User: How does a nanobody grip a site where greasy helix surfaces sit among charged side chains, beside a proline-rich loop? The target is a tail assembly chaperone from Hyphomicrobiales, possibly just one domain.

Target: MEQIPDEPEPLPGAELYLSAFHDLSGDRQYGAMGGAGPIPWLALDRWAGRAGLDGDDFDRLVRMVRAVDAEWLADQAERAEAERQRQKRD

Starting nanobody: QVQLQESGGGLVQAGGSLRLSCAGSGRTSFIFYMAWFRQAPGKEREFVSSILTFLDFAVYRDSVKGRFTIARDNAANAVYLQMNSLKPEDTAVYYCAALKLVSARYYWGQGTQVTVSS

Predicted complex (target, then binder):
Amino acid sequence: MEQIPDEPEPLPGAELYLSAFHDLSGDRQYGAMGGAGPIPWLALDRWAGRAGLDGDDFDRLVRMVRAVDAEWLADQAERAEAERQRQKRD
Amino acid sequence: QVQLQESGGGLVQAGGSLRLSCAGSGRTSFIFYMAWFRQAPGKEREFVSSILTFLDFAVYRDSVKGRFTIARDNAANAVYLQMNSLKPEDTAVYYCAALKLVSARYYWGQGTQVTVSS
């Protein structure tokens, strides 16, 4: 067995964002060609409300989710472009 | 997929300062959280500090607040830990960790030794 480190303690400052991004990624809309859209504002607002977030905690969630989502969408666009280039060479 | 390299450890007298660095390489996309943990001989690994990399929002263990500062170095795709007013009880191997949002997986560095003598 590879020595997997015991989780020494909770993930301070991370678990909320993991849950939010995971849950909210299922609410994306996709175009007819499969292109991913952003996480909808209403989904994010509803999720935060159910988690009891307000004030600074709400602002941080929104800013974090939007920043990560923008990076995810950029990565998806890069992957789609790379696939088109491979197909052109084939 | 992510490789983390710590540096900056060493031997220092109580009251002194050190700056640890953790540089990430490889597929570093989606790292939203980086943290420092430490482990002293015979003790369990414990949380020291973390930062939300997109927001520069930091959290600290109570015993290091006011003495340690975590910061992101955007230019180097790295995080560092400034440690001031060091005490012998800060002696430990310090580990850098990163968390990718999509995989929910921690990536760990090899650790750097910090020794604070009285």

Model: It must cover nonpolar surface without stranding polar groups away from water. All structures and outcomes here are model predictions, with no binding measurements behind them. Numbering runs sequentially along each chain, not by an antibody scheme. Mutations are in the nanobody; the residues they touch are the target's.

User: In CDR3, L101 packs against target L18, F21 and V68. Is L101V favourable or unfavourable for binding?

Model: Neither; it is predicted to be neutral, so the starting design stays. Valine loses L18 but keeps F21 and V68, apparently enough nonpolar contact.

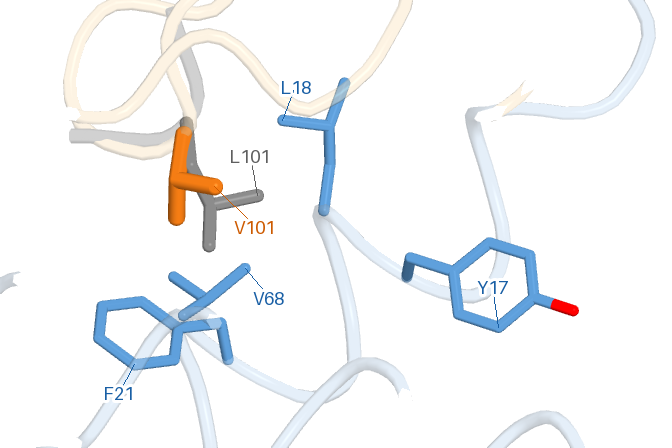
L101V near target L18, F21 and V68, with the old side chain gray, the new one orange and target residues blue. Throughout, dashed lines are the polar contacts of just the one model drawn; the discussion ignores those that don't recur across predictions.

User: In CDR1, S29 grazes E71, while F32 contacts A14, Y17, L18 and M64. Does the S29R, F32L variant hold on as well?

Model: Yes, and better in the prediction; it becomes the running best. The pose shifts, placing L32 against M64, A67 and V68, while R29 finds no steady partner. Leucine may suit that helix face, but neither mutation is isolated.

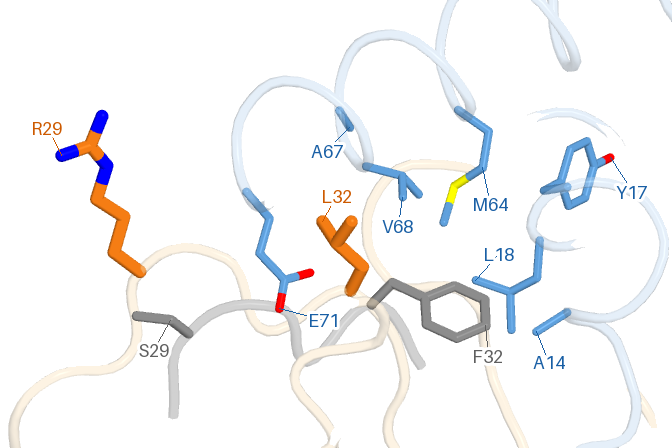
F32L and S29R near target Y17, M64, V68 and E71.

User: Binder Y33 touches L11 and A14 and hydrogen-bonds to P12's backbone. L101 touches L18, its backbone bonding to E71. Does combining L32V, Y33H and L101G leave binding unchanged?

Model: No, predicted binding falls sharply, and the variant is dropped. The model cannot place it reliably. Shrinking three side chains together probably removes too much nonpolar surface.

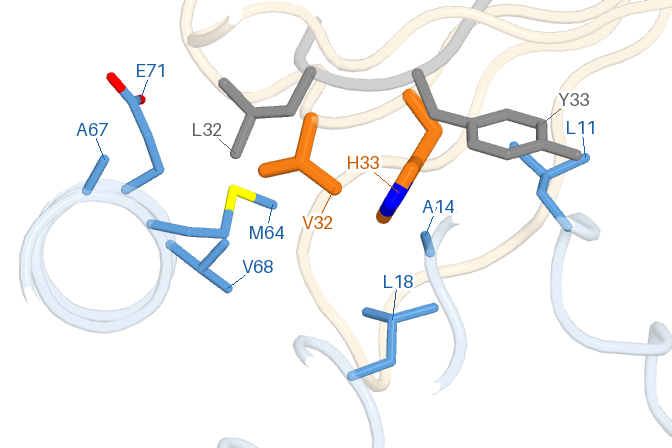
Y33H and L32V near target L11, A14, M64 and V68.

User: In CDR1, F30 rests on A70, E71 and A74. True or false: F30L would favour binding.

Model: False; it is predicted to weaken binding and is not kept. Leucine lies against E71, W72 and D75. Binder R29 gains salt bridges, but binder L32, F54 and L101 lose packing, which may cost more.

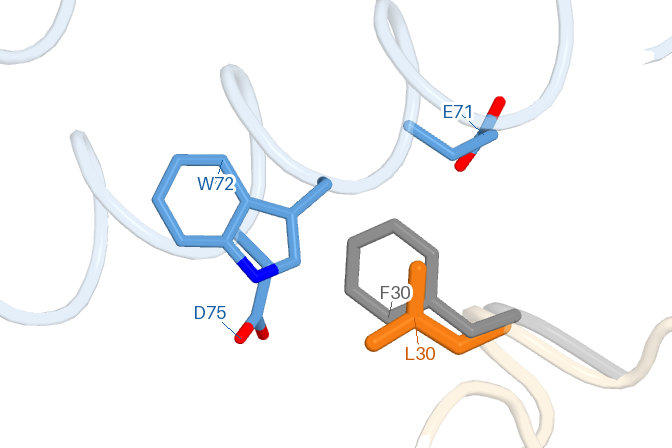
F30L near target E71, W72 and D75, with the old binder laid onto the new pose.

User: Y33 and L101 retain their contacts, and CDR3's Y106 touches E7 and P8. Are Y33A, L101V and Y106L together favourable or unfavourable?

Model: Favourable, with a large predicted gain, giving a new running best. The pose shifts: A33 only brushes L11 and A14, and L106 meets E9. V101 packs against L18, F21 and V68, its backbone bonding to H22, while binder R29 pairs with D75 and E78. Less bulk may allow closer seating, though no single mutation can claim the credit.

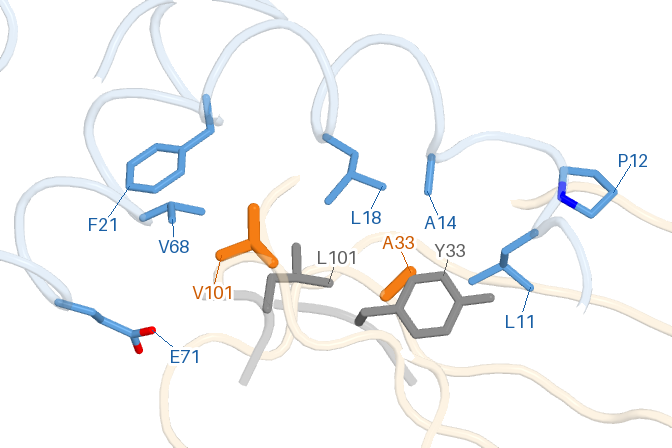
L101V and Y33A near target L11, A14, L18, F21 and V68.

User: Beyond A33's light contacts, CDR2's F54 covers M64, A67 and V68, and F57 touches G13. Does the A33Y, F54Y, F57Y variant hold on as well?

Model: No, it is predicted to hold less well and is set aside. Y33 bonds to P12's backbone, Y54 bonds to E71, and Y57 reaches R60. Yet binder A35 and F47 lose L11, suggesting that new hydrogen bonds do not repay disturbed packing.

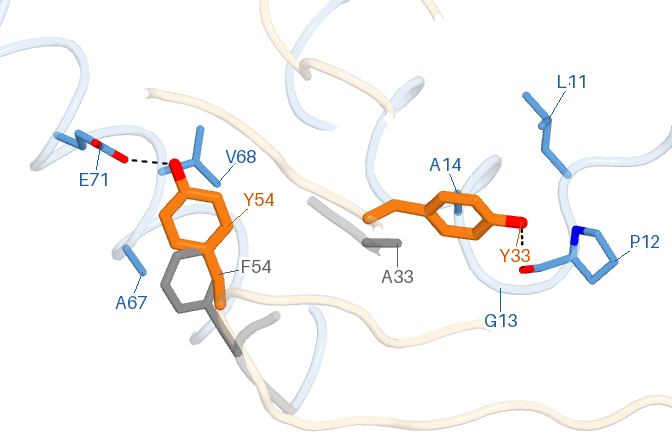
F54Y and A33Y near target L11, P12, V68 and E71.

User: L32 now contacts Y17, L18 and M64, and CDR2's V59 touches P12. Do L32M and V59T leave binding unchanged?

Model: Yes, essentially unchanged in the model, so the running best stands. Both keep their partners, plausibly because methionine is flexible and nonpolar, and threonine is shaped like valine.

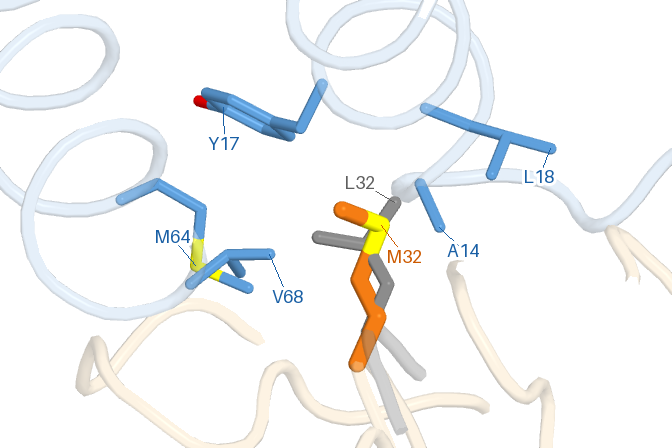
L32M near target Y17, L18 and M64.

User: F54 covers its helix patch, neighbouring L55 contacts Y17, R60, R63 and M64, and L106 touches E9. True or false: F54P, L55I and L106Y together would favour binding.

Model: False; predicted binding weakens, so they are discarded. P54 keeps only M64, I55 loses Y17, and Y106 moves onto P10 and L11. Binder S50 loses its hydrogen bond to P12. Proline may distort CDR2, but the causes are entangled.

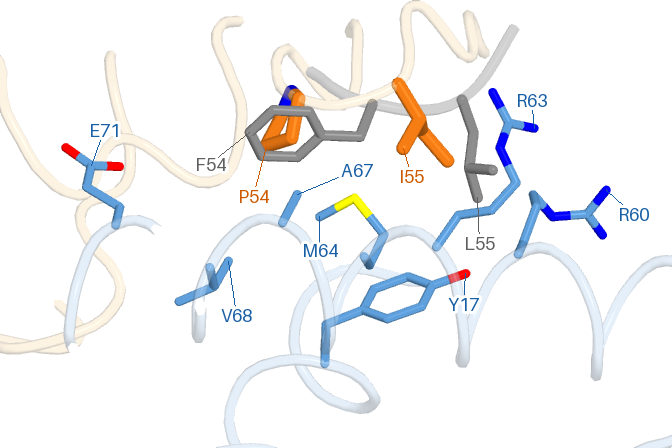
L55I and F54P near target Y17, R63, M64 and V68.

User: In CDR2, S50 touches L11 and bonds to P12's backbone, while L106 sits against E9. Is S50L with L106K favourable or unfavourable?

Model: Strongly unfavourable in the prediction, and not kept. K106 bonds to E9's backbone and touches L11. L50 still meets L11 but has no hydroxyl for P12, and binder A35 and F47 lose L11. Crowding there is plausible, though either mutation could contribute.

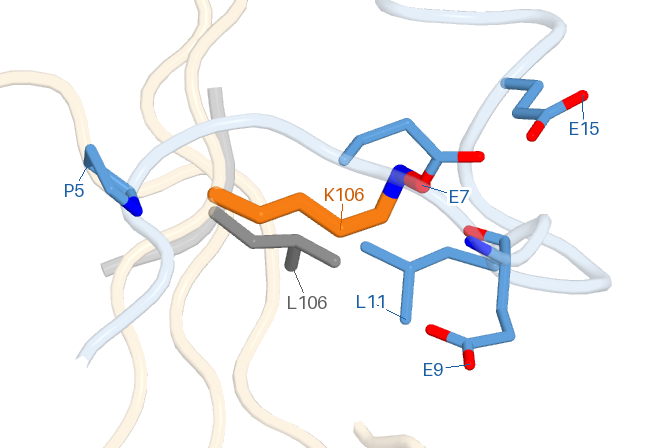
L106K near target E9 and L11.

User: F30 now packs against E71, W72 and D75, its backbone bonding to E71. Does F30L hold on as well in this background?

Model: Yes, and better according to the model, making it the running best. Leucine keeps all those contacts, although binder V101 loses L18. The contacts don't explain the gain. The earlier F30L changed partners, whereas this one inherits them, so the pose may decide the outcome.

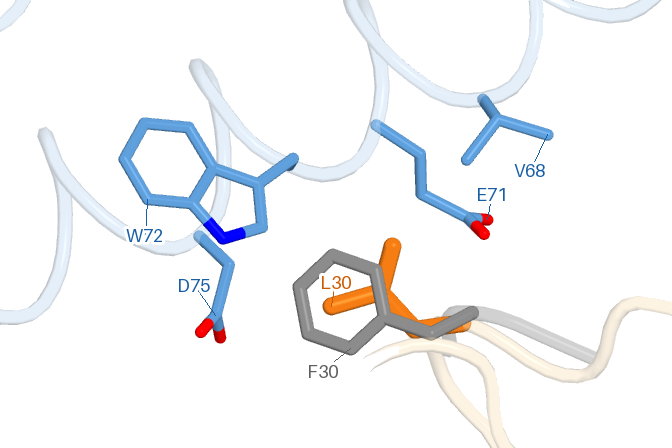
F30L near target E71, W72 and D75.

User: F57 touches G13, and CDR3's A104 touches L18. Do F57Y and A104G leave binding unchanged?

Model: Yes, predicted binding is about level, and neither is adopted. Y57 only skims G13, and G104 skims L18 and H22, suggesting the original contacts contribute little.

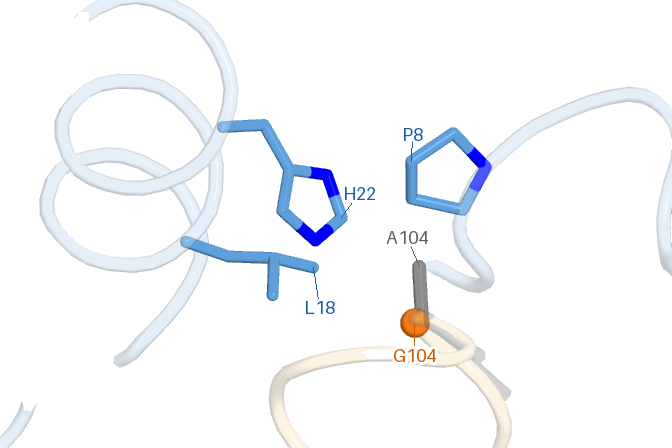
A104G near target P8, L18 and H22.

User: F54 currently covers M64, A67, V68 and E71. True or false: F54A, together with F57Y and A104G, would favour binding.

Model: False; predicted binding is about the same, so nothing is carried forward. A54 keeps only M64, Y57 reaches R60, and G104 makes only glancing contact. The ring at 54 seems dispensable here, unless new contacts compensate.

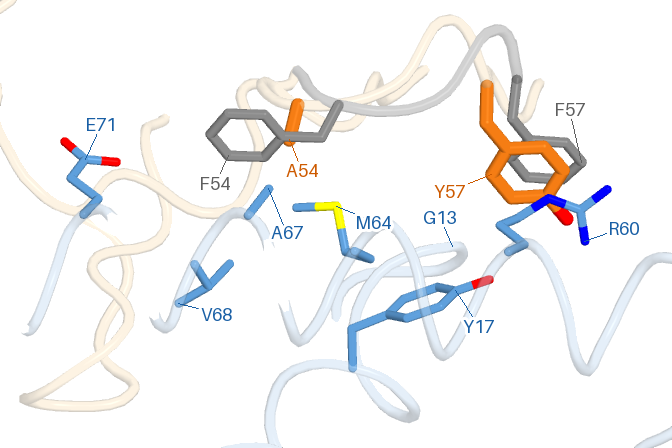
F54A and F57Y near target R60, M64, A67 and V68.

User: L30 lies on E71, W72 and D75, L32 on Y17, L18 and M64, and V101 on F21 and V68. Are L30P, L32Y and V101N together favourable or unfavourable?

Model: Unfavourable, with a large predicted loss; they are dropped. P30 touches only E71 and lacks the amide hydrogen to donate a backbone bond. Y32 moves to V68 and E71, and polar N101 has no steady contact. Each could plausibly undermine the nonpolar packing.

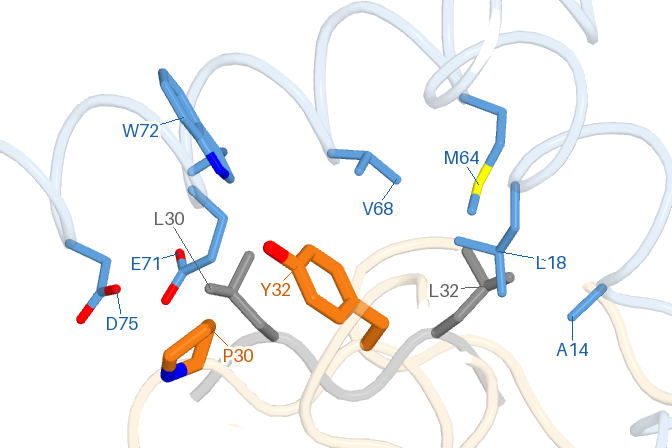
L32Y and L30P near target L18, M64, E71 and W72.

User: F54 and L55 flank M64, and F57 touches G13. Does the F54A, L55I, F57Y variant hold on as well?

Model: Yes, about as well in the model, leaving the running best in place. A54 retains only M64, I55 keeps R60, R63 and M64, and Y57 meets R60. This stretch of CDR2 appears forgiving.

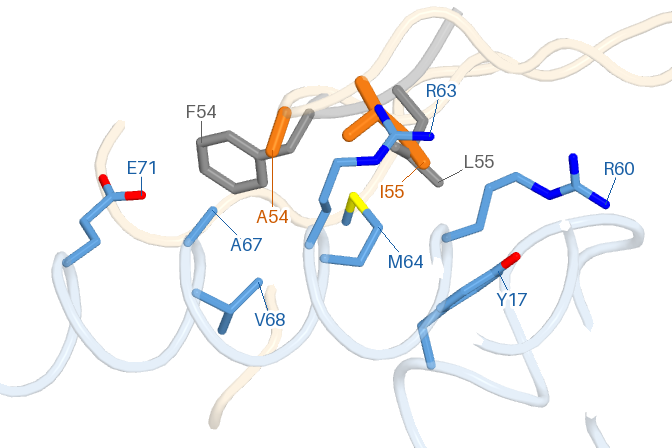
L55I and F54A near target R60, R63, M64 and V68.

User: L55 contacts Y17, R60, R63 and M64, while CDR3's R105 grazes E9. Do L55I and R105K leave binding unchanged?

Model: Yes, roughly unchanged as predicted by the model, and neither is kept. I55 loses only Y17, and K105 has no steady partner. Binder R29 gains a salt bridge to E71 as L30 loses its backbone bond there, perhaps an even trade.

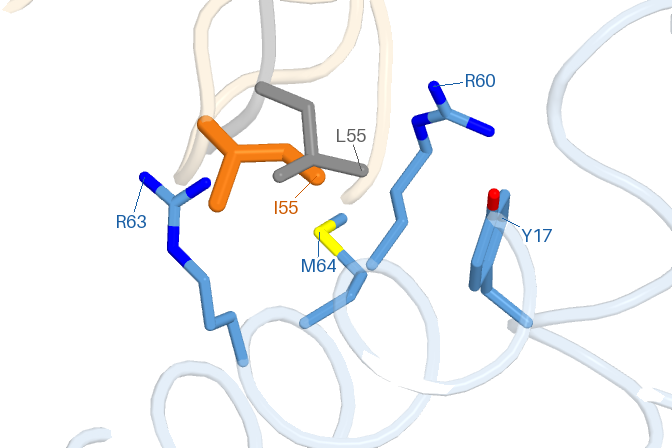
L55I near target Y17, R60, R63 and M64.

User: Given R105's faint contact with E9, true or false: R105K alone would favour binding.

Model: False; no real change is predicted, so arginine stays. Lysine keeps the charge and the glancing contact, consistent with a peripheral position.

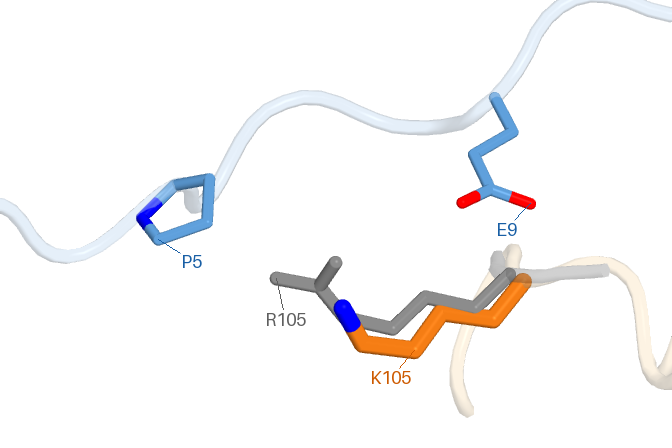
R105K near target P5 and E9.

User: With L55 against Y17, R60, R63 and M64, and F57 against G13, is L55I plus F57Y favourable or unfavourable?

Model: Neither; it looks neutral in the prediction and is not adopted. I55 again gives up Y17, and Y57 shifts to R60. Similar side chains probably cover this surface about equally.

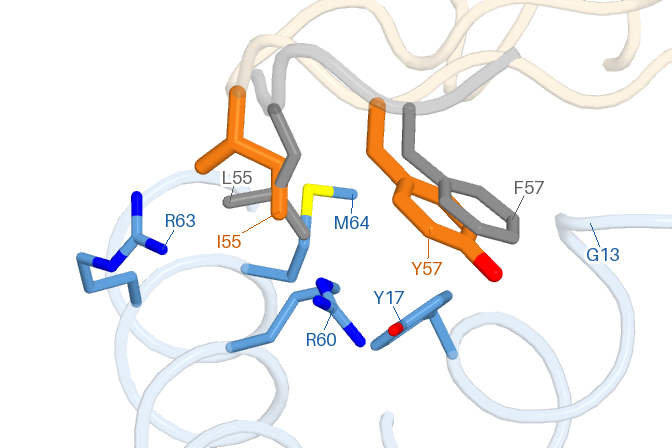
L55I and F57Y near target G13, Y17, R60 and M64.

User: Which design comes out best, and what does this target want?

Model: The best carries S29R, F30L, F32L, Y33A, L101V and Y106L. It is predicted to bind far better than the start, with a confidently modelled interface.

Final nanobody: QVQLQESGGGLVQAGGSLRLSCAGSGRTRLILAMAWFRQAPGKEREFVSSILTFLDFAVYRDSVKGRFTIARDNAANAVYLQMNSLKPEDTAVYYCAALKVVSARLYWGQGTQVTVSS

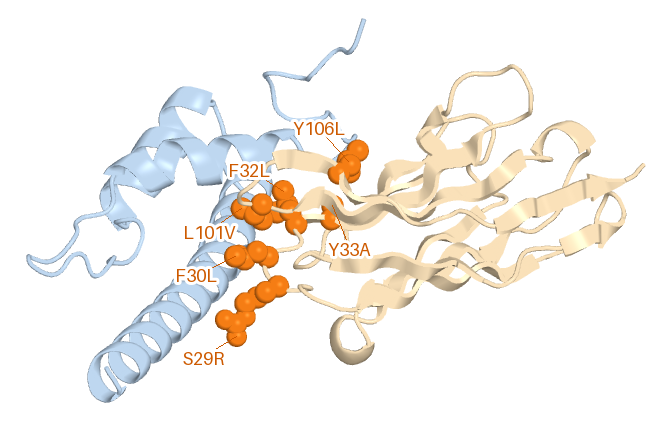
The final complex, with the target pale blue, the binder pale orange and side chains that differ from the start as orange spheres.

The predictions favour moderately sized nonpolar side chains on the helices: binder leucine or methionine at 32 against target Y17, L18 and M64, valine at 101 against F21 and V68, and, in this pose, leucine at 30 against W72. Binder R29 adds a salt bridge to target E78.

At the target's loop, they favour nesting L11 among binder A35, F37, F47, S50 and L99, with a small residue at 33 and the S50 hydroxyl bonded to P12's backbone. Binder positions 55, 57, 59, 104 and 105 tolerate conservative changes, and 54 can accept alanine.

Avoid added bulk at 33 or 50, glycine or asparagine at 101, and proline at 30 or 54, though these warnings all come from combined mutations. Above all, the predictions favour preserving packing over adding polar contacts at its expense.